A lone tryptophan lies on a strand of the target, the KfrA N-terminal DNA-binding domain-containing protein from Comamonadaceae, near a helix and a charged loop. The binder is an antibody Fv, numbered sequentially along each chain. Its residues are marked VH or VL, and unmarked residues are the target's.

Target sequence: MANYDTQIMVYLSKVGGSTTGTIANYVRPMFGHSARTHSAFIRTRLLALQKEGKVAPMDELKPVAWVRLTDG

Starting design: VH: EVQLLESGPELVRLGASVKVSCKASGYTFTHHSMYWVKQSHGKSLEWIGYIFPYNGKTSYNQKFKGKATLTVDKSSSTAFMHLNSLTSEDSAVYYCARSNFTEDDPGLLDYWGQGTSVTVSS VL: DIVMTQAAPSVPVTPGESVSISCRSSKSLLDSEGDQALYWFLQRPGQSPQLLIYRASNRYSGVPDRFSGSGSGTAFTLRISKVEAEDVGVYYCMQRLEYPLTFGGGTKLDVK

Predicted complex (target, then binder):
Amino acid sequence: MANYDTQIMVYLSKVGGSTTGTIANYVRPMFGHSARTHSAFIRTRLLALQKEGKVAPMDELKPVAWVRLTDG
Amino acid sequence: EVQLLESGPELVRLGASVKVSCKASGYTFTHHSMYWVKQSHGKSLEWIGYIFPYNGKTSYNQKFKGKATLTVDKSSSTAFMHLNSLTSEDSAVYYCARSNFTEDDPGLLDYWGQGTSVTVSS
Amino acid sequence: DIVMTQAAPSVPVTPGESVSISCRSSKSLLDSEGDQALYWFLQRPGQSPQLLIYRASNRYSGVPDRFSGSGSGTAFTLRISKVEAEDVGVYYCMQRLEYPLTFGGGTKLDVK
């Protein structure tokens, strides 16, 4: 939900850019999620935030490096 | 419609420099990395590097470090590649290509410029 | 660097026949998310490359279904069924697993 998106955006504002896996380590997993399931969930939120113009993938090779867009 | 329009053919002398432009339209220029690719006559394609226009971050193939410099002008939605100290080995067609990252199409080089021919004369 | 090898530099074909183009990589292209980081491009005479296949087996938008990709790990195939005259050109594979991005040497399809 929006709580996870907020945590992602706060983290990216602190660090200037980070990979999906590193973001996943910062954001607390949902109850019962494995590390793999949690990383996949974080990727889904990053893609949604990208569609909203709030993040963009700067380095697209996996692990993808995401940057927060200041205007969004 | 996404379009990448490159600058016209260049005939340049050994030791000179050239700057190739790639003007983008039809998408948000700053949100997509721009890749540059070299094609020598009758030979395969070589990746030169990319630039992320939002913040100017670059990554280069080690082979082209010191030869190529990638820049952007965000106000004109134009990417540039500068080649210095030209030799006959630099004679090639140079392409820009947009990268598109989506849930269904991860990191695609889906639109390419028409190519810029650079010919280095002795 | 990952070496991409297309063993056949050219393949003659008659319109209506099927053809397969092979590509090998010096290292497995399976990425950390289970995708094959292998891409196919066509360069028609006098044109820039155009994307045909991504992630080894997925057709890019607008690519006819006579083009199909398969393979995994280090061995990949582009198949063209019922070849048409406009399929003439050079076919390149590319890996996008790690930098530097590298291309195969190309396979020219001679349609006669």

All structures and outcomes here are computed from modelled interfaces, not measured. Each trial is compared with the template, the best design so far.

## Trial 1

VH takes S to A at position 99 and N to Y at 100, and VL takes S to Y at 32. VH S99 hydrogen-bonds to E60, VH N100 has no steady contact, and VL S32 grazes K62. Our model suggests that these substitutions hinder recognition. No reliable pose emerges, though losing the hydroxyl that meets E60 may contribute.

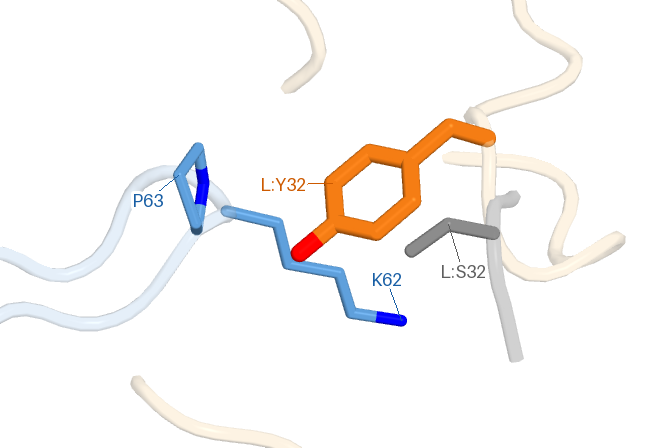
VL S to Y at position 32 near K62 and P63, with the old side chain gray, the new one orange and target residues blue. The close-ups each come from a single predicted structure, whose polar contacts are dashed; the discussion ignores those that don't recur across predictions.

## Trial 2

The same positions change again: S to G at VH 99, N to Q at VH 100 and S to Y at VL 32. Introduce these and the prediction is a steep decline in binding, without a trustworthy pose. Both trials remove the hydroxyl and add the VL tyrosine, so either could be responsible.

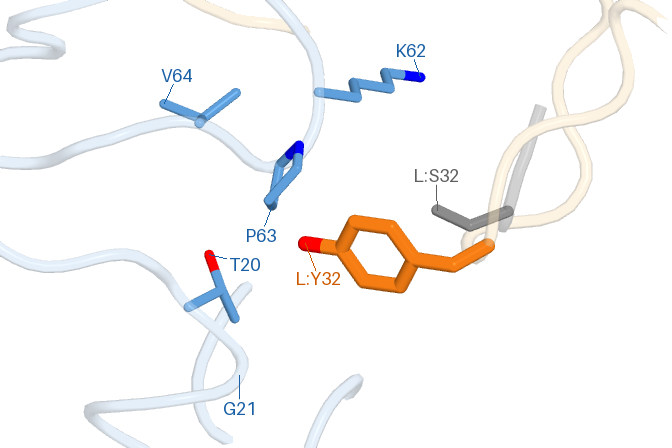
VL S to Y at position 32 near T20, K62 and V64.

## Trial 3

VH takes F to L at position 52 in CDR-H2 and G to T at 107 in CDR-H3. VH F52 rests against A56, P57, M58 and V67, while VH G107 brushes E60. The computed call is that binding is sharply down. The pose is uncertain; leucine may cover the strands poorly, or threonine may crowd the loop.

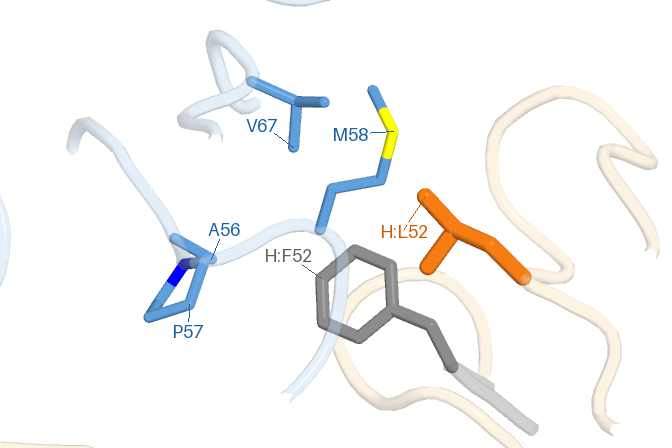
VH F to L at position 52 beside A56, P57, M58 and V67.

## Trial 4

VH takes N to T at position 100 and D to F at 105, neither a steady contact, and VL takes S to D at 32, at the edge of K62. Think of this as a predicted upgrade to binding; it becomes the template. VL D32 forms a salt bridge with K62, plausibly helping, although its effect is not isolated. The new VH residues make no lasting contact, and VH Y54 leaves V67.

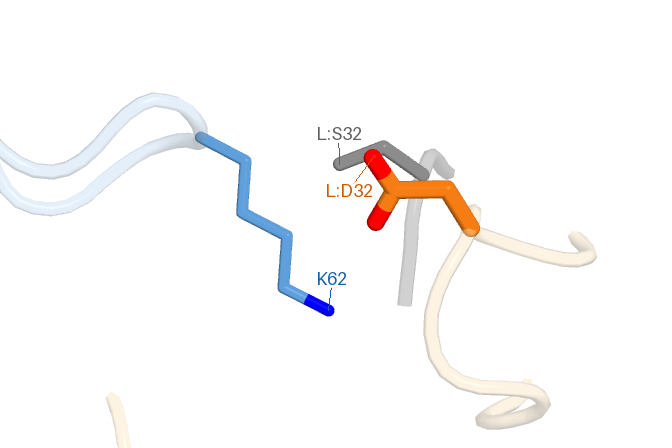
VL S to D at position 32 beside K62.

## Trial 5

VH takes N to F at position 55, which skims M58, and E to D at 103, which lies against L47. Our model suggests that the pair hinders recognition. VH F55 reaches V67, but the shorter VH D103 only grazes R43 and L47. The new packing may not repay what is lost.

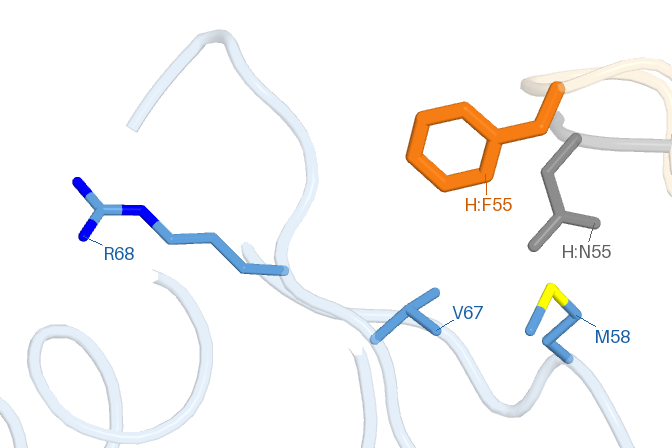
VH N to F at position 55 near M58, V67 and R68.

## Trial 6

VH takes N to Y at position 55, and VL takes E to H at 33, giving up an acid paired with R43 and K62. The predicted result is a large decline in binding. VH Y55 contacts V67 and the R68 backbone, and neighbours reach G53 and D71. However, VL H33 keeps only packing against K62, while packing on D59 and a hydrogen bond to Q50 disappear. Lost charge pairing is a likely cost.

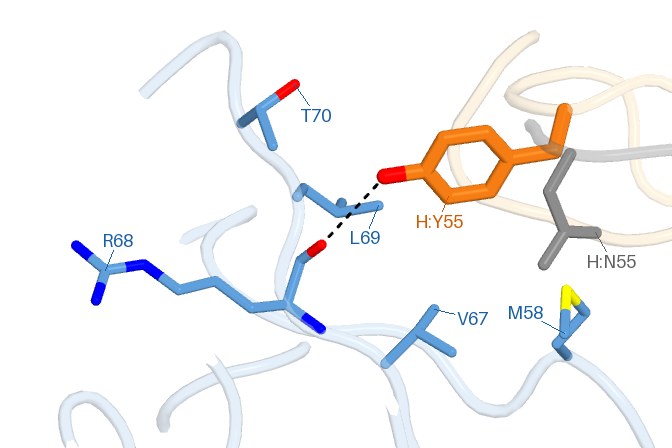
VH N to Y at position 55 near V67, R68 and L69.

## Trial 7

VH takes H to L at position 31 and S to Y at 33, and VL takes D to S at 31. VH H31 leans on L69, VH S33 lightly touches P57, M58 and E60, and VL D31 pairs with K62. The modelled call is that binding is far down, with no dependable pose. Crowding by tyrosine and loss of the acid are both plausible causes.

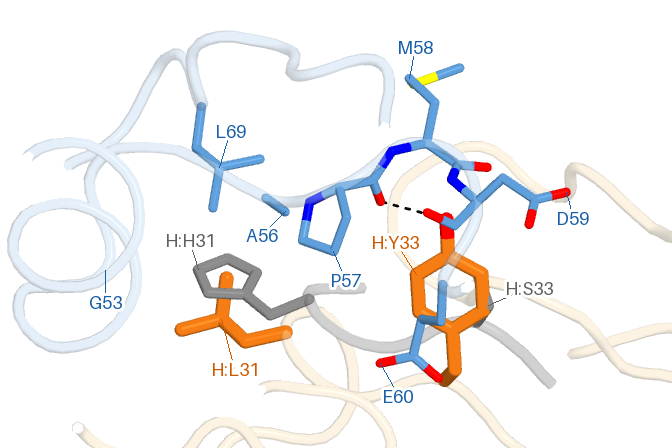
VH S to Y at position 33 and H to L at 31 near M58, E60 and L69.

## Trial 8

VH takes Y to K at position 54 and T to G at 102, and VL takes L to V at 97. VH Y54 covers L69 and hydrogen-bonds to T70; VH T102 grazes L47 and Q50, and VL L97 grazes L61. Think of this as a major predicted downgrade. No pose is credible, perhaps because lysine cannot replace the ring.

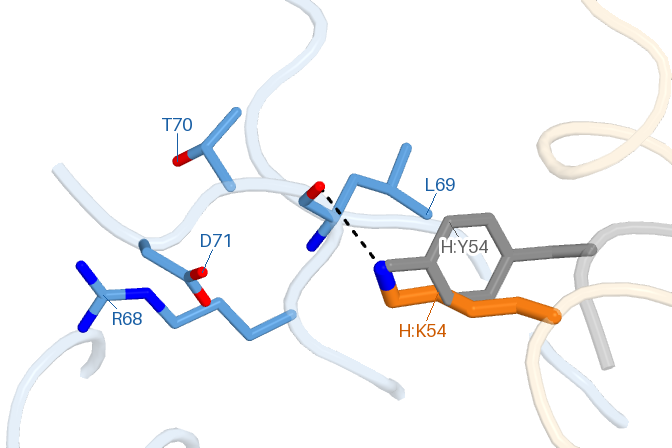
VH Y to K at position 54 near L69 and T70.

## Trial 9

VH takes S to A at position 99, T to G at 100 and P to Y at 106. Only the serine has a steady partner, E60. Our model suggests that the set greatly hinders recognition, leaving the pose unresolved. The missing hydrogen bond is again suspect, and glycine may loosen CDR-H3.

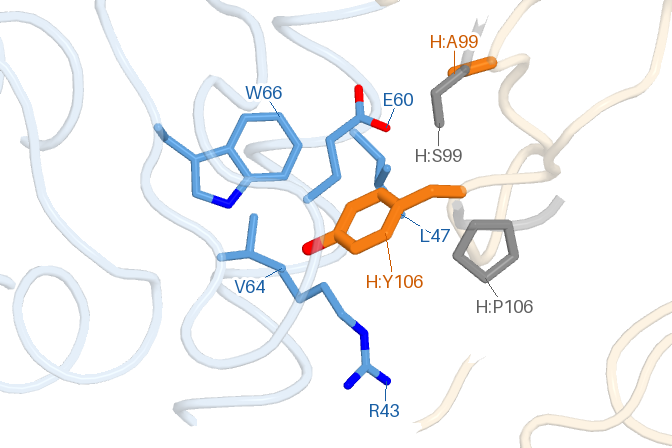
VH P to Y at position 106 and S to A at 99 near R43, E60 and W66.

## Trial 10

VH takes Y to A at position 35, T to V at 102 and P to R at 106. The tyrosine brushes E60, the threonine skims L47 and Q50, and the proline has no regular partner. Introduce these and predicted binding falls steeply, with no reliable pose. Arginine may be unwelcome near R43 and K62, or alanine may leave a cavity.

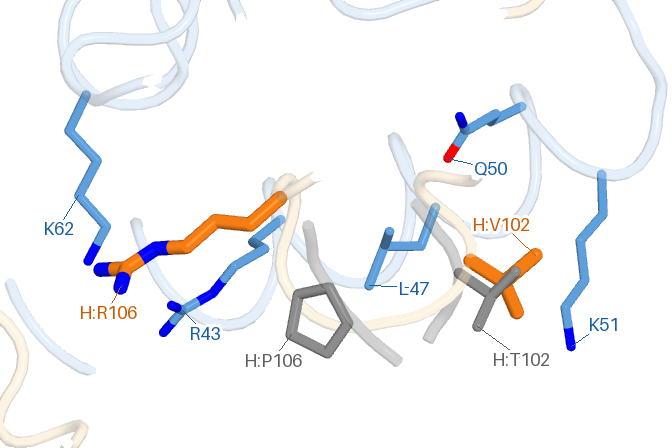
VH P to R at position 106 and T to V at 102 near R43, L47 and K62.

## Trial 11

VH takes E to D at position 103, against L47, and P to Y at 106, so far without steady contact. The computed call is that binding is up, making this the template. VH D103 forms a salt bridge with K51, and VH Y106 packs against and hydrogen-bonds to K62. VH F105 gains T20 and R43, and VH Y54 regains V67, although VH F101 loses its backbone bond to Q50. Both substitutions appeared earlier in losing combinations, so their value probably depends on context.

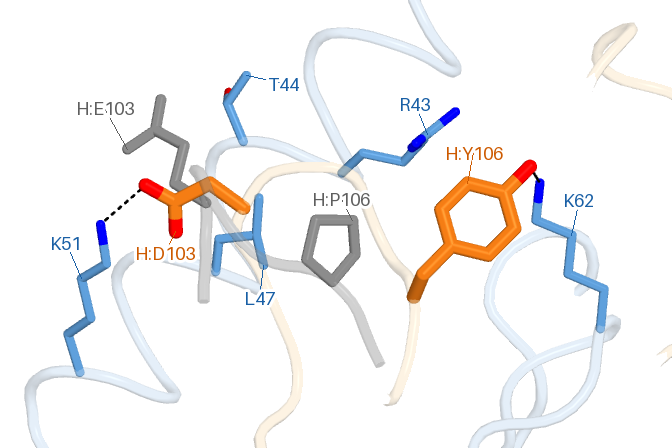
VH E to D at position 103 and P to Y at 106 near L47, K51 and K62.

## Trial 12

VH takes I to L at position 51 and N to F at 55, and VL takes E to D at 33. VH I51 has no steady contact, VH N55 grazes M58 and V67, and VL E33 bridges R43 and K62. Think of this as a large predicted downgrade. VL D33 keeps the salt bridges but not the packing on K62. VH F55 meets V67 as VH Y54 leaves it, so the rings may compete.

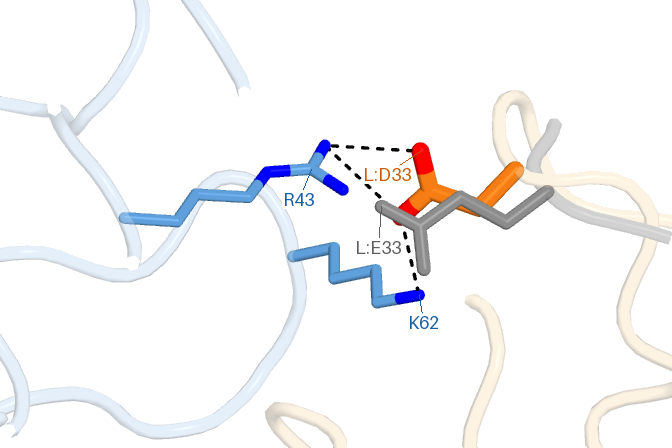
VL E to D at position 33 beside R43 and K62.

## Trial 13

Y to F is made at both VH position 35, which brushes E60, and VL position 99, which hydrogen-bonds to D59 and lies against D59 and L61. Our model suggests that this strongly hinders recognition, and it finds no convincing pose. Only hydroxyls are removed, implying that at least one matters, plausibly the partner of D59.

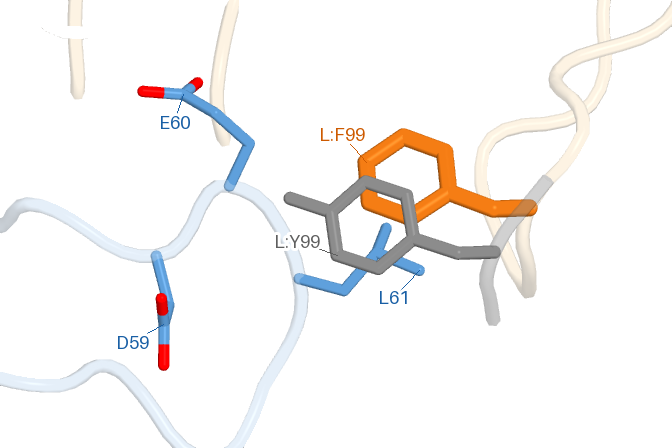
VL Y to F at position 99 beside D59, E60 and L61.

## Trial 14

VH takes S to D at position 33, Y to R at 35 and G to S at 107. VH S33 hydrogen-bonds to the M58 backbone, and the others skim E60. With these, expected binding declines sharply and the pose is uncertain. Aspartate near D59 and E60 may be repelled, and arginine may fit poorly.

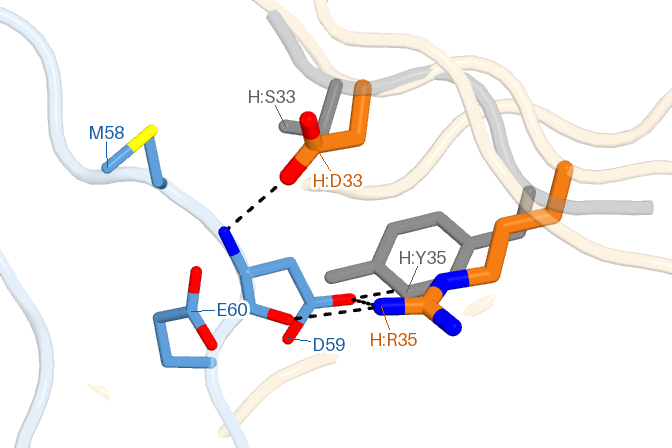
VH S to D at position 33 and Y to R at 35 near M58, D59 and E60.

## Trial 15

VH takes H to W at position 31, on L69, and F to E at 105, whose ring now contacts T20, R43, L47, V64 and W66. The modelled call is that binding is down. VH W31 adds G53, and VH E105 hydrogen-bonds to T20 and W66 but abandons L47 and V64. Elsewhere, VH Y35 gains E60 and VL D35 pairs with K62, while VH Y50 loses its bond to D59. The new polar contacts probably cannot replace hydrophobic cover.

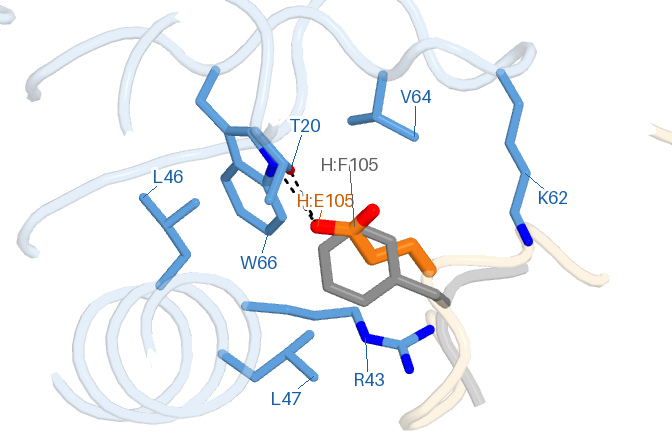
VH F to E at position 105 near T20, L47, V64 and W66.

## Trial 16

VH takes S to I at position 33, and VL takes Y to L at 99, replacing hydrogen-bond partners of the M58 backbone and D59. Think of this as a severe predicted downgrade, with no reliable pose. Neither aliphatic side chain can supply those bonds, which may explain the result.

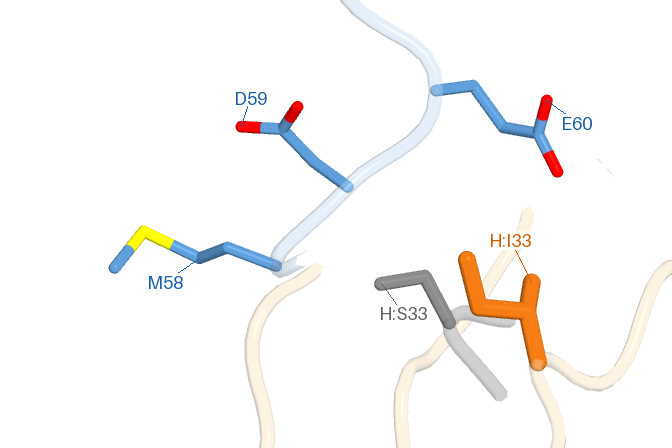
VH S to I at position 33 near M58, D59 and E60.

## The resulting design

The best design comes from trial 11. It carries VH T100, D103, F105 and Y106 with VL D32, although the last one's salt bridge is no longer evident. It is predicted to bind far better than the start, with moderate confidence in the interface.

Final design: VH: EVQLLESGPELVRLGASVKVSCKASGYTFTHHSMYWVKQSHGKSLEWIGYIFPYNGKTSYNQKFKGKATLTVDKSSSTAFMHLNSLTSEDSAVYYCARSTFTDDFYGLLDYWGQGTSVTVSS VL: DIVMTQAAPSVPVTPGESVSISCRSSKSLLDDEGDQALYWFLQRPGQSPQLLIYRASNRYSGVPDRFSGSGSGTAFTLRISKVEAEDVGVYYCMQRLEYPLTFGGGTKLDVK

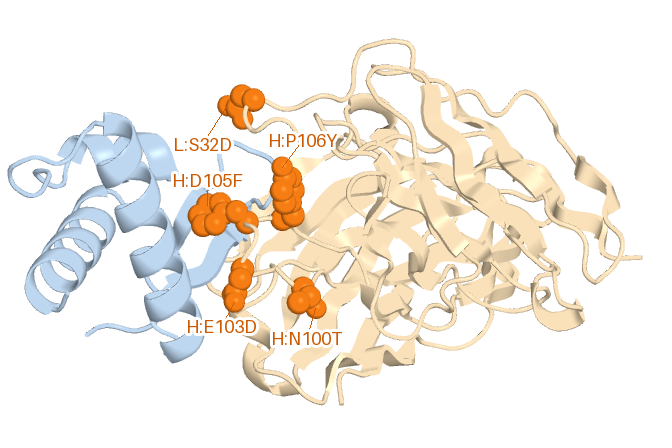
The final complex, with the target pale blue, the binder pale orange and changed side chains as orange spheres.

## What the target wants

The predictions favor aromatic cover of the hydrophobic surfaces: VH F101 and F105 over L47, V64 and W66, and VH F52 and Y54 along the stretch from A56 to L69. They favor hydroxyls facing M58, D59 and E60, from small serines at VH 33 and 99 and tyrosines at VH 50 and VL 99. Acids suit the basic rim, with VL D31 at K62, VL E33 at R43 and K62, and VH D103 at K51, while VH Y106 also meets K62.

Designs fare worse when they remove those hydroxyls or VL acids, enlarge VH 33, put a ring at VH 55, or give up the rings at VH 52, 54 or 105. Because every trial combines substitutions, each of these preferences remains an inference.